Minibinder designs against ribosomal protein bL21

Target, bacterial large ribosomal subunit protein bL21: MYAIVETQGVQRRVTKDAEVDIPRLEKAPGEKLTIDSVLMIADEGEVLVGKPYIKGAKVEASVVGHSKAEKVIVFKYKSKKNYRRKRGHRQEYTRILIQDIVKPEGEISDS

Starting minibinder, 72 residues: ESATGYYADLYEIAEEVKAGNFTPALRRRALNFKQEMLRQARRHPEYAEVYETMAEAFQIFIAKGDEQVAHQ

This is the structural model for those sequences.
């Protein structure tokens, strides 16, 4: 079983026990969070698709930690190879551990 | 960067397959969306897993629809 969730305008595929990097959260390691912007859930060939979000679906996760990308340098050479441009590259990540994917309350079959 | 629009298309395909309305035109649309997802996966490797997952979803609905037709 897996889902696609939306966090900060970006979609992520999640499965139970997977670790996912998302943009920085102001949460401490071990803190829990709930993602309720669930776009799709797939389970054994059965696919639930939201409109755009599946009502009542959620993903439970916990913060594993924070990591800073080790100076991700975006090279933009204008006149020489040794000119390096450092801007717009500050990417701070929060790693989360997916603990559960919760389907909507009650098994509602649309047909 | 956002796949939100493609989810609306996936929803529509899913509903038509559930309704038993798997026409050649619907099949063609689903295939086109699947191929577009695979193209987006190549263009955006940082999001490839999401796009590949969507391509798989379109393929699941194509397979369900083809089974309906083959039973005829």
């Amino acid at each position: 079983m897996y889902a696609i969730v939306e966090t900060q305008g970006v979609q992520r595929r999640v499965t139970k026990d997977a670790e996912v990097d998302i943009p920085r959260l102001e949460k401490a390691p071990g803190e829990k969070l709930t993602i309720d912007s669930v776009l799709m859930i797939a389970d054994e060939g059965e696919v639930l698709v939201g409109k755009p979000y599946i009502k009542g679906a959620k993903v439970e996760a916990s913060v594993v930690g924070h990591s800073k990308a080790e100076k991700v340098i975006v090279f933009k050479y204008k006149s020489k190879k040794n000119y390096r441009r450092k801007r717009g590259h500050r990417q701070e990540y929060t790693r989360i551990l997916i603990q559960d994917i919760v389907k909507p309350e009650g098994e509602i079959s649309d047909s | 960067e956002s796949a939100t629009g493609y989810y609306a298309d996936l929803y529509e395909i899913a509903e038509e397959v559930k309704a038993g309305n798997f026409t050649p035109a619907l099949r063609r649309r689903a295939l086109n969306f699947k191929q577009e997802m695979l193209r987006q996966a190549r263009r955006h490797p940082e999001y490839a897993e999401v796009y590949e997952t969507m391509a798989e979803a379109f393929q699941i609905f194509i397979a369900k629809g083809d089974e309906q037709v083959a039973h005829q």

The site lay across the target's strands and adjoining loops, where nonpolar Ile4, Leu39, Met40, Val47 and Val49 were accompanied by the more polar Tyr2, Glu6, Gln11, Arg12, Arg13 and Lys51. The starting binder met it with Ala3, Thr4, Tyr7, Leu10 and Tyr11 from helix 1, and with Glu49, Val50, Thr53, Glu56, Ile60 and Phe61 from helix 3. Each design was built on the current lead, initially this starting sequence, and compared with it. All structures and binding effects described here were inferred by computation, and none was measured.

1. Thr4Gln lengthened a polar side chain in helix 1, where threonine had hydrogen-bonded to target Glu6. With this substitution, the binder was predicted to rank alongside the current lead, which stayed in place. Gln4 only brushed target Glu6 and Tyr53, while binder Lys64 gained a salt bridge to target Glu46. Either the lost hydrogen bond was worth little or the new pairing offset it.

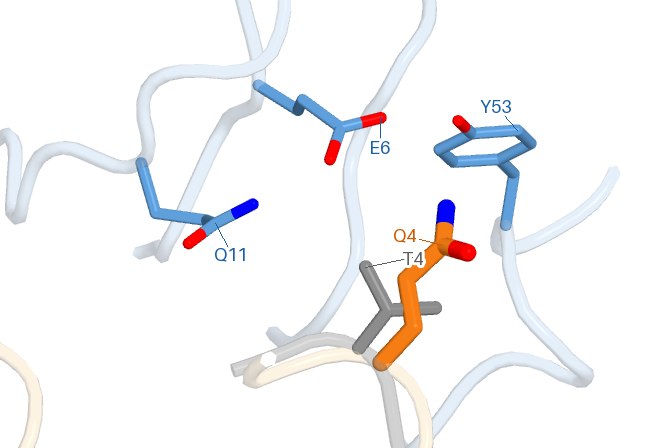
Thr4Gln, with the old side chain in gray, the new one in orange, and target Glu6, Gln11 and Tyr53 in blue. Here and below, any dashes link polar atoms that lie close in one sampled model; some don't hold up in repeat predictions, and the text doesn't count them.

2. Tyr47Arg replaced a binder loop residue that had grazed target Val10 and Arg12. Checked in silico, it looked like a wash and was not kept. Arg47 found no lasting partner on the target, suggesting that the ring's glancing contacts had contributed little.

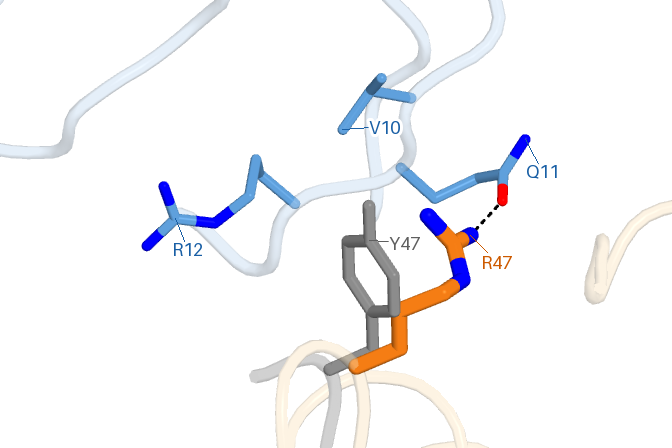
Tyr47Arg, shown with target Val10, Gln11 and Arg12.

3. Glu56Val and Phe61Thr were made together in helix 3. Glu56 had hydrogen-bonded to target Tyr2, and Phe61 had rested against target Val47 and Val49. In this binder, the pair reduced predicted binding and was dropped. Neither new residue held a contact with the target, although binder Ala57 now met target Val47. Losing a hydrogen bond and uncovering nonpolar surface were both plausible costs, but their shares could not be separated.

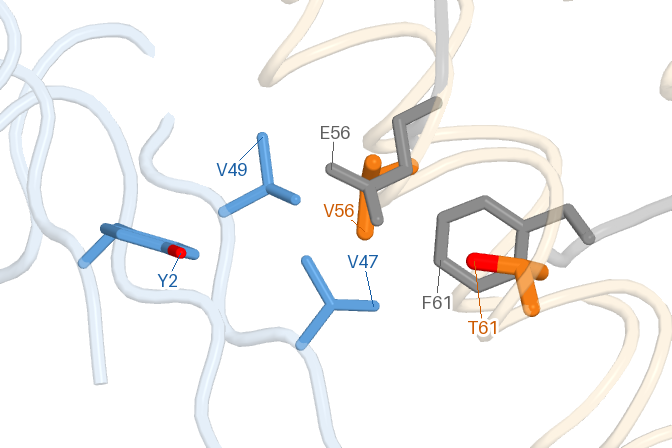
Glu56Val and Phe61Thr, shown with target Tyr2, Val47 and Val49.

4. Thr53Trp changed a helix 3 residue that had sat against target Tyr2, Ile4 and Arg13 and hydrogen-bonded to that arginine. Once tryptophan was in the sequence, expected affinity was far lower, and the current lead stood. The binder could no longer be placed reliably on the target, so no new contacts could be described. The indole ring was probably too large for the space threonine had occupied.

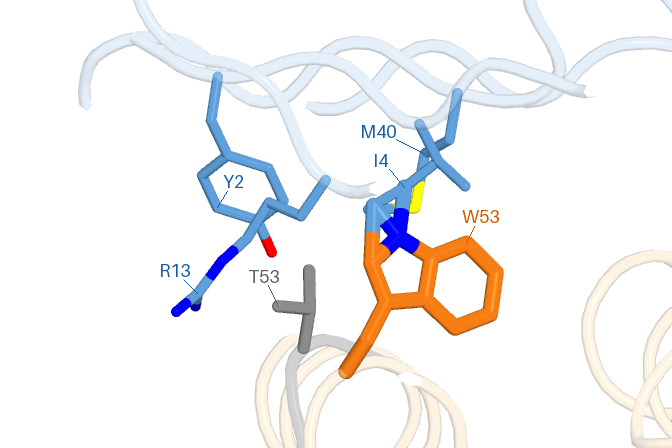
Thr53Trp, shown with target Tyr2, Ile4, Arg13 and Met40.

5. Lys18Tyr and Thr53Leu were combined. Lys18, in helix 1, had made no persistent target contact, while Thr53 had touched target Tyr2, Ile4 and Arg13. With both substitutions, the binder was predicted to rank below the current lead, and neither was kept. Tyr18 hydrogen-bonded to the backbone of target Val47. Leu53 kept threonine's neighbors and reached target Met40, but the hydrogen bond to target Arg13 disappeared, as did that from binder Glu56 to target Tyr2. Gains elsewhere, including a salt bridge from binder Lys64 to target Glu46, did not compensate. Leucine may have crowded the interface, though the cost could also have come from position 18.

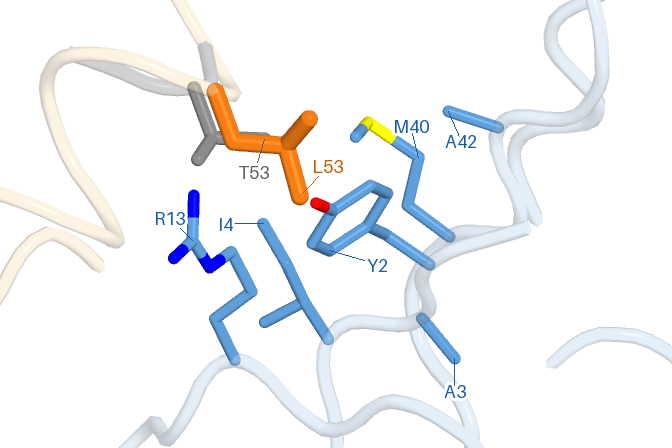
Thr53Leu, shown with target residues including Tyr2, Ile4, Arg13 and Met40.

6. Thr53Ala trimmed the same threonine to a methyl side chain, removing the hydroxyl from beside target Tyr2, Ile4 and Arg13. Checked in silico, it looked like an upgrade and became the current lead. Ala53 still touched target Tyr2 and Ile4 but let go of Arg13, whose backbone now hydrogen-bonded to binder Glu49. Binder Tyr11 and Ala57 gained contacts with target Gly50 and Val47, respectively, while binder Tyr7 lost target Ile4. A smaller residue probably let helix 3 settle better against the strands, consistent with the tryptophan and leucine designs.

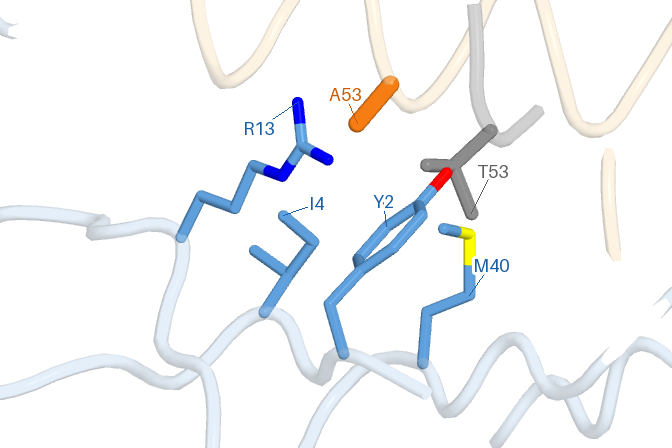
Thr53Ala, shown with target Tyr2, Ile4, Arg13 and Met40.

7. Lys18Ile replaced a helix 1 lysine that, in the current lead, only skimmed target Ile108. In this binder, the substitution reduced computed binding and was set aside. Ile18 had no stable target contact, while binder Thr4 gained a hydrogen bond to target Gln11 and binder Tyr7 regained target Ile4. These contacts did not explain the decline.

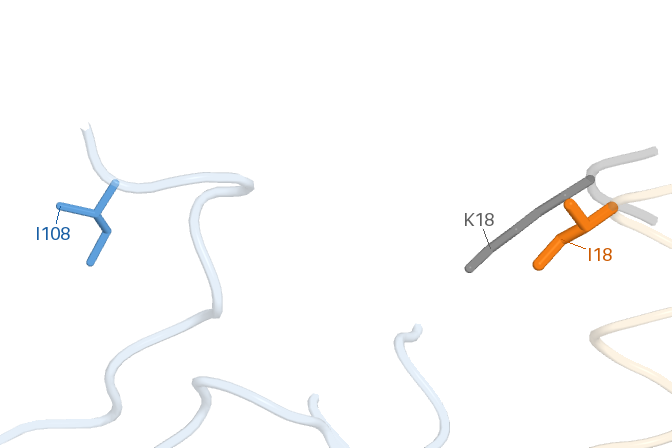
Lys18Ile, shown with target Ile108.

8. Ile60Gly removed a helix 3 side chain that had covered target Gly45 and Val47. Once glycine was in the sequence, predicted affinity was much lower, and the design was discarded. Gly60 held no target contact, and binder Ala57 lost target Val47. Binder Ala14 did reach target Val49, and binder Glu56 formed a salt bridge with target Arg13. The loss of nonpolar burial likely outweighed these gains, and glycine's flexibility may also have loosened the helix.

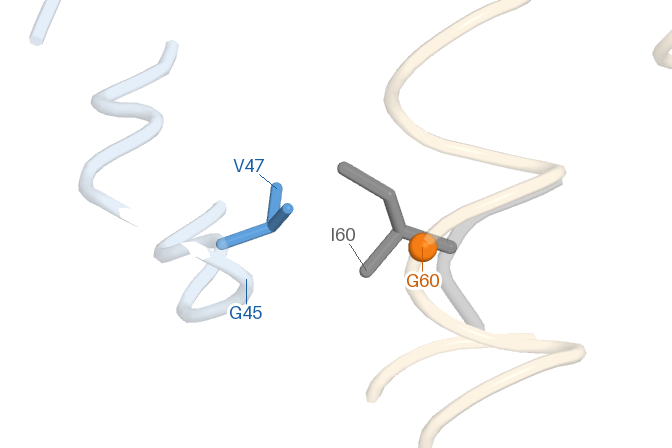
Ile60Gly, shown with target Gly45 and Val47.

9. Ala57Val enlarged a helix 3 residue nestled against target Met40 and Val47. With valine there, the binder was predicted to rank far below the current lead, so alanine stayed. Val57 touched the same target residues, and the contacts alone gave no explanation. One possibility was that a branched side chain, also less suited to a helix, strained a space that fitted only a methyl group.

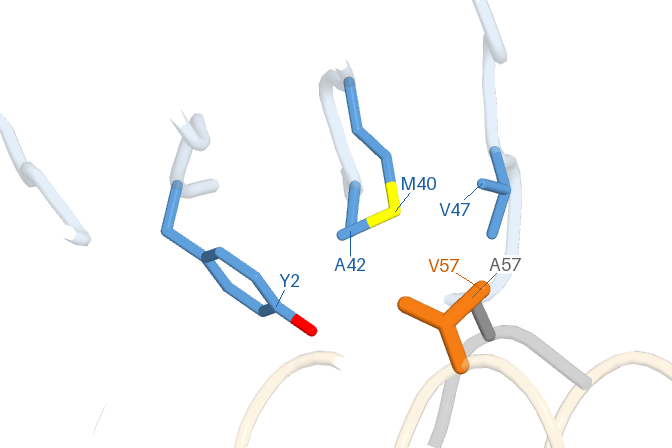
Ala57Val, shown with target Tyr2, Met40, Ala42 and Val47.

10. Tyr47Asp put a negative charge in the binder loop, where tyrosine no longer had a regular target contact. Checked in silico, it looked neutral and was not carried forward. Asp47 also stayed clear of the target, and binder Glu49 lost its hydrogen bond to the backbone of target Arg13. With either charge tolerated, this position appeared peripheral.

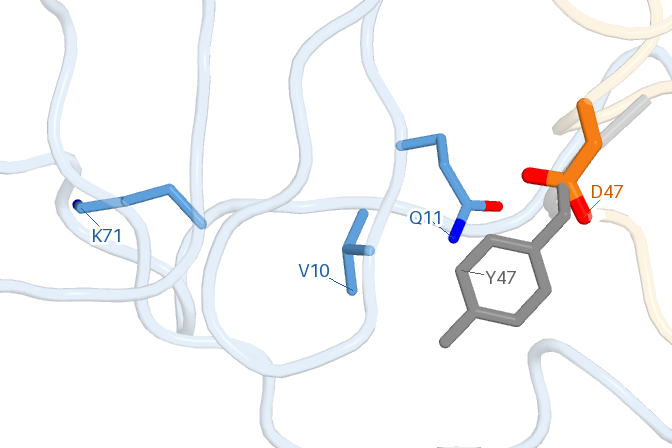
Tyr47Asp, shown with target Val10, Gln11 and Lys71.

11. Tyr11Gln and Glu49Tyr altered both contacting helices. Tyr11 had lain along target Val49, Gly50 and Lys51, while Glu49 had leaned on target Arg13 and hydrogen-bonded to its backbone. In this binder, the pair sharply reduced predicted binding and was rejected. No dependable bound arrangement emerged. Disturbing both helices may have removed too much support, but this design alone could not apportion the loss.

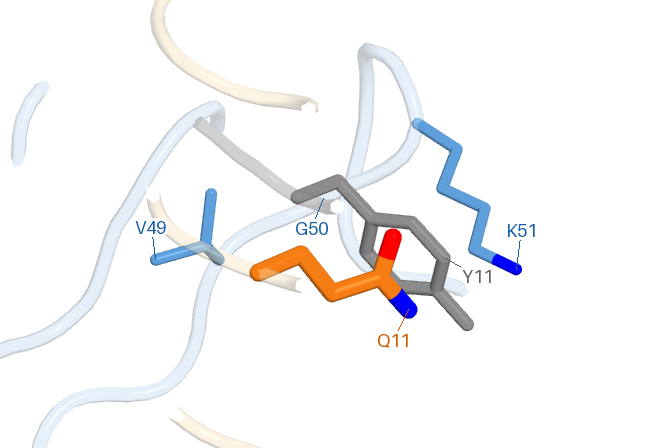
Tyr11Gln from the paired design, shown with target Val49, Gly50 and Lys51.

12. Tyr11Gln was next made alone, again taking the ring away from target Val49, Gly50 and Lys51. Once it was in the sequence, expected affinity was lower, and the current lead was retained. Gln11 still reached target Val49 and Lys51 but not Gly50, and binder Glu56 came to rest against target Tyr2. A broad ring probably covered this stretch better than a flexible amide. The decline was smaller than in design 11, implying that Glu49Tyr had added to the damage there.

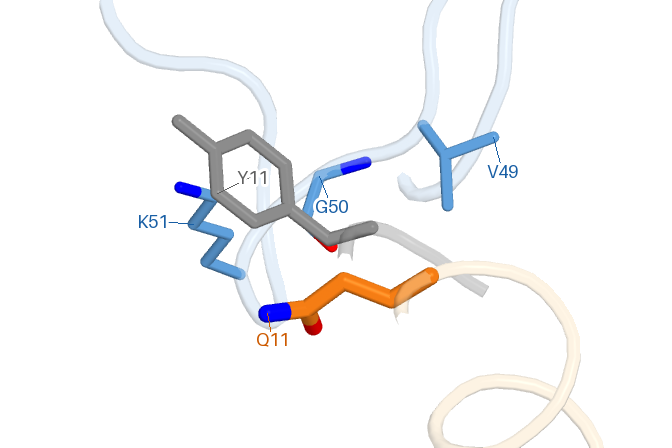
Tyr11Gln alone, shown with target Val49, Gly50 and Lys51.

13. Ala48Val added bulk at a helix 3 position that had no sustained contact with the target. With this substitution, the binder was predicted to rank level with the current lead, which did not change. Val48 likewise found no partner, and binder Glu49 lost its hydrogen bond to the backbone of target Arg13. The exchange that had been costly at position 57 was presumably tolerated here because it lay outside the interface.

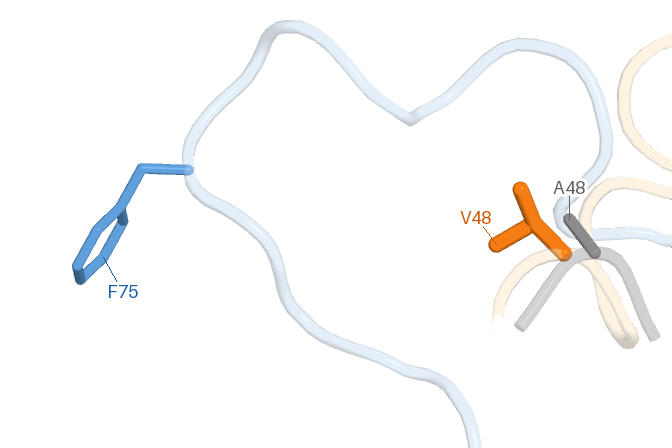
Ala48Val, shown with target Phe75.

14. Ala3Ile and Thr4Arg changed neighbors early in helix 1, each only lightly touching target Gln11 in the current lead. Checked in silico, the pair looked like an upgrade, and this design became the current lead. Ile3 lay against target Gln11, Arg4 formed a salt bridge with target Glu6 and contacted Pro52, and binder Tyr7 reached target Met40. Arginine offered a complementary charge that glutamine had lacked, and isoleucine offered more surface. Either could have helped, and neither was tested alone.

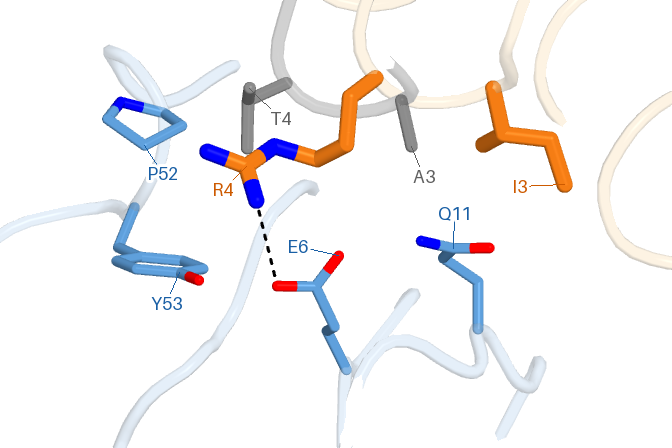
Ala3Ile and Thr4Arg, shown with target Glu6, Gln11, Pro52 and Tyr53.

15. Tyr7Phe removed the hydroxyl from a helix 1 ring that had pressed against target Leu39 and Met40. In this binder, the substitution boosted predicted binding and was carried into the current lead. Phe7 kept both contacts and added target Ile4. Binder Val50 also met target Ile4, and binder Arg4 fitted more closely against target Glu6. This nonpolar patch probably suited a plain ring because burying a hydroxyl costs its hydrogen bonds to water.

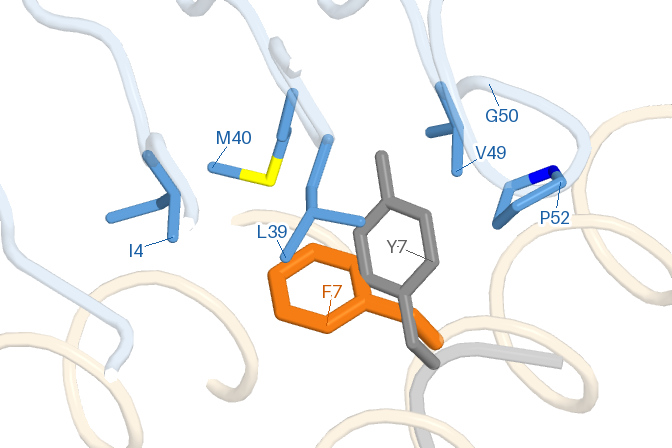
Tyr7Phe, shown with target residues including Ile4, Leu39 and Met40.

16. Ile3Phe placed an aromatic ring where isoleucine had rested on target Gln11. Once it was in the sequence, modelled affinity was lower, so isoleucine remained. Phe3 still touched target Gln11, and binder Glu49 hydrogen-bonded to the backbone of target Arg13. However, binder Arg4 lost its close fit against target Glu6, and binder Val50 lost target Arg12. The larger ring may have nudged nearby contacts out of place.

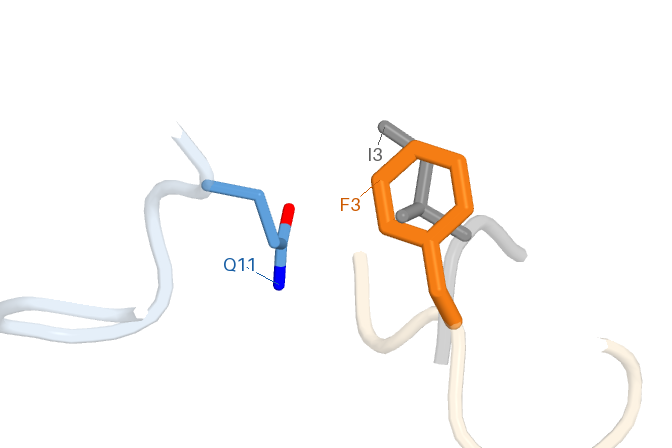
Ile3Phe, shown with target Gln11.

17. Phe7Lys put a charged chain in place of the ring that had covered target Ile4, Leu39 and Met40. With lysine there, the binder was predicted to rank far below the current lead, and the substitution was dropped. Lys7 touched target Leu39 and Pro52 and hydrogen-bonded to the backbones of target Gly50 and Pro52, but it left Ile4 and Met40. Binder Ala53 gained a backbone hydrogen bond to target Tyr2, while binder Arg4 fitted less closely against target Glu6. The new polar bonds apparently could not repay the lost nonpolar burial.

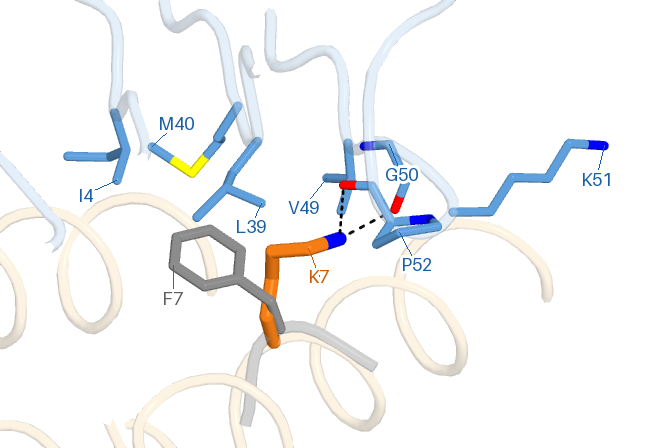
Phe7Lys, shown with target residues including Ile4, Leu39, Met40, Gly50 and Pro52.

The best design overall was design 15, carrying Ala3Ile, Thr4Arg, Tyr7Phe and Thr53Ala. It was predicted to bind far better than the starting minibinder, and its interface was modelled with confidence.

Final sequence: ESIRGYFADLYEIAEEVKAGNFTPALRRRALNFKQEMLRQARRHPEYAEVYEAMAEAFQIFIAKGDEQVAHQ

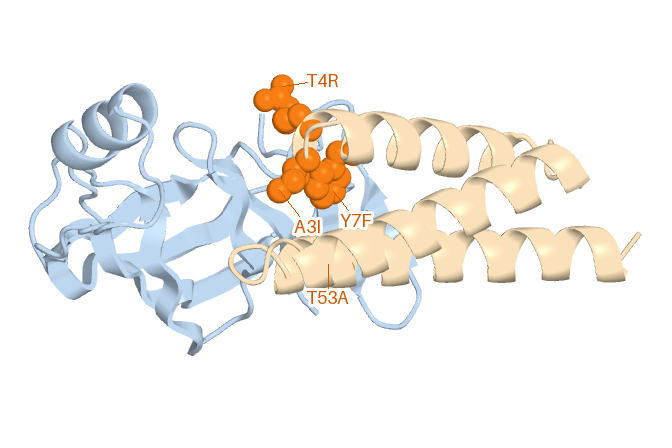
The whole final complex, with the target in pale blue, the binder in pale orange, and side chains that differ from the start as orange spheres.

For this target, the predictions favored two helices presenting a closely fitted nonpolar face with polar partners around it. On binder helix 1, that meant phenylalanine at position 7 over target Ile4, Leu39 and Met40, and tyrosine at 11 along target Val49, Gly50 and Lys51. Isoleucine at 3 and arginine at 4 were favored as a pair, meeting target Gln11 and Glu6. On helix 3, the preference was for alanine at 53, facing target Tyr2 and Ile4, and at 57, facing target Met40 and Val47, with a substantial nonpolar side chain at 60 over target Gly45 and Val47.

Binder Glu56 and Phe61, which met target Tyr2 and the Val47 and Val49 patch respectively, were supported only jointly, and the case for binder Glu49 beside target Arg13 was indirect. Binder Leu10 and Val50 also lined the interface but were never varied. Substitutions at binder positions 47 and 48 made little predicted difference, whereas Lys18 was preferred to isoleucine for no evident structural reason. The predictions argued against added bulk at 53 or 57, phenylalanine at 3, lysine at 7, glutamine at 11 and glycine at 60. Overall, they favored side chains sized to the available space and good cover of the target's nonpolar surface over extra hydrogen bonds.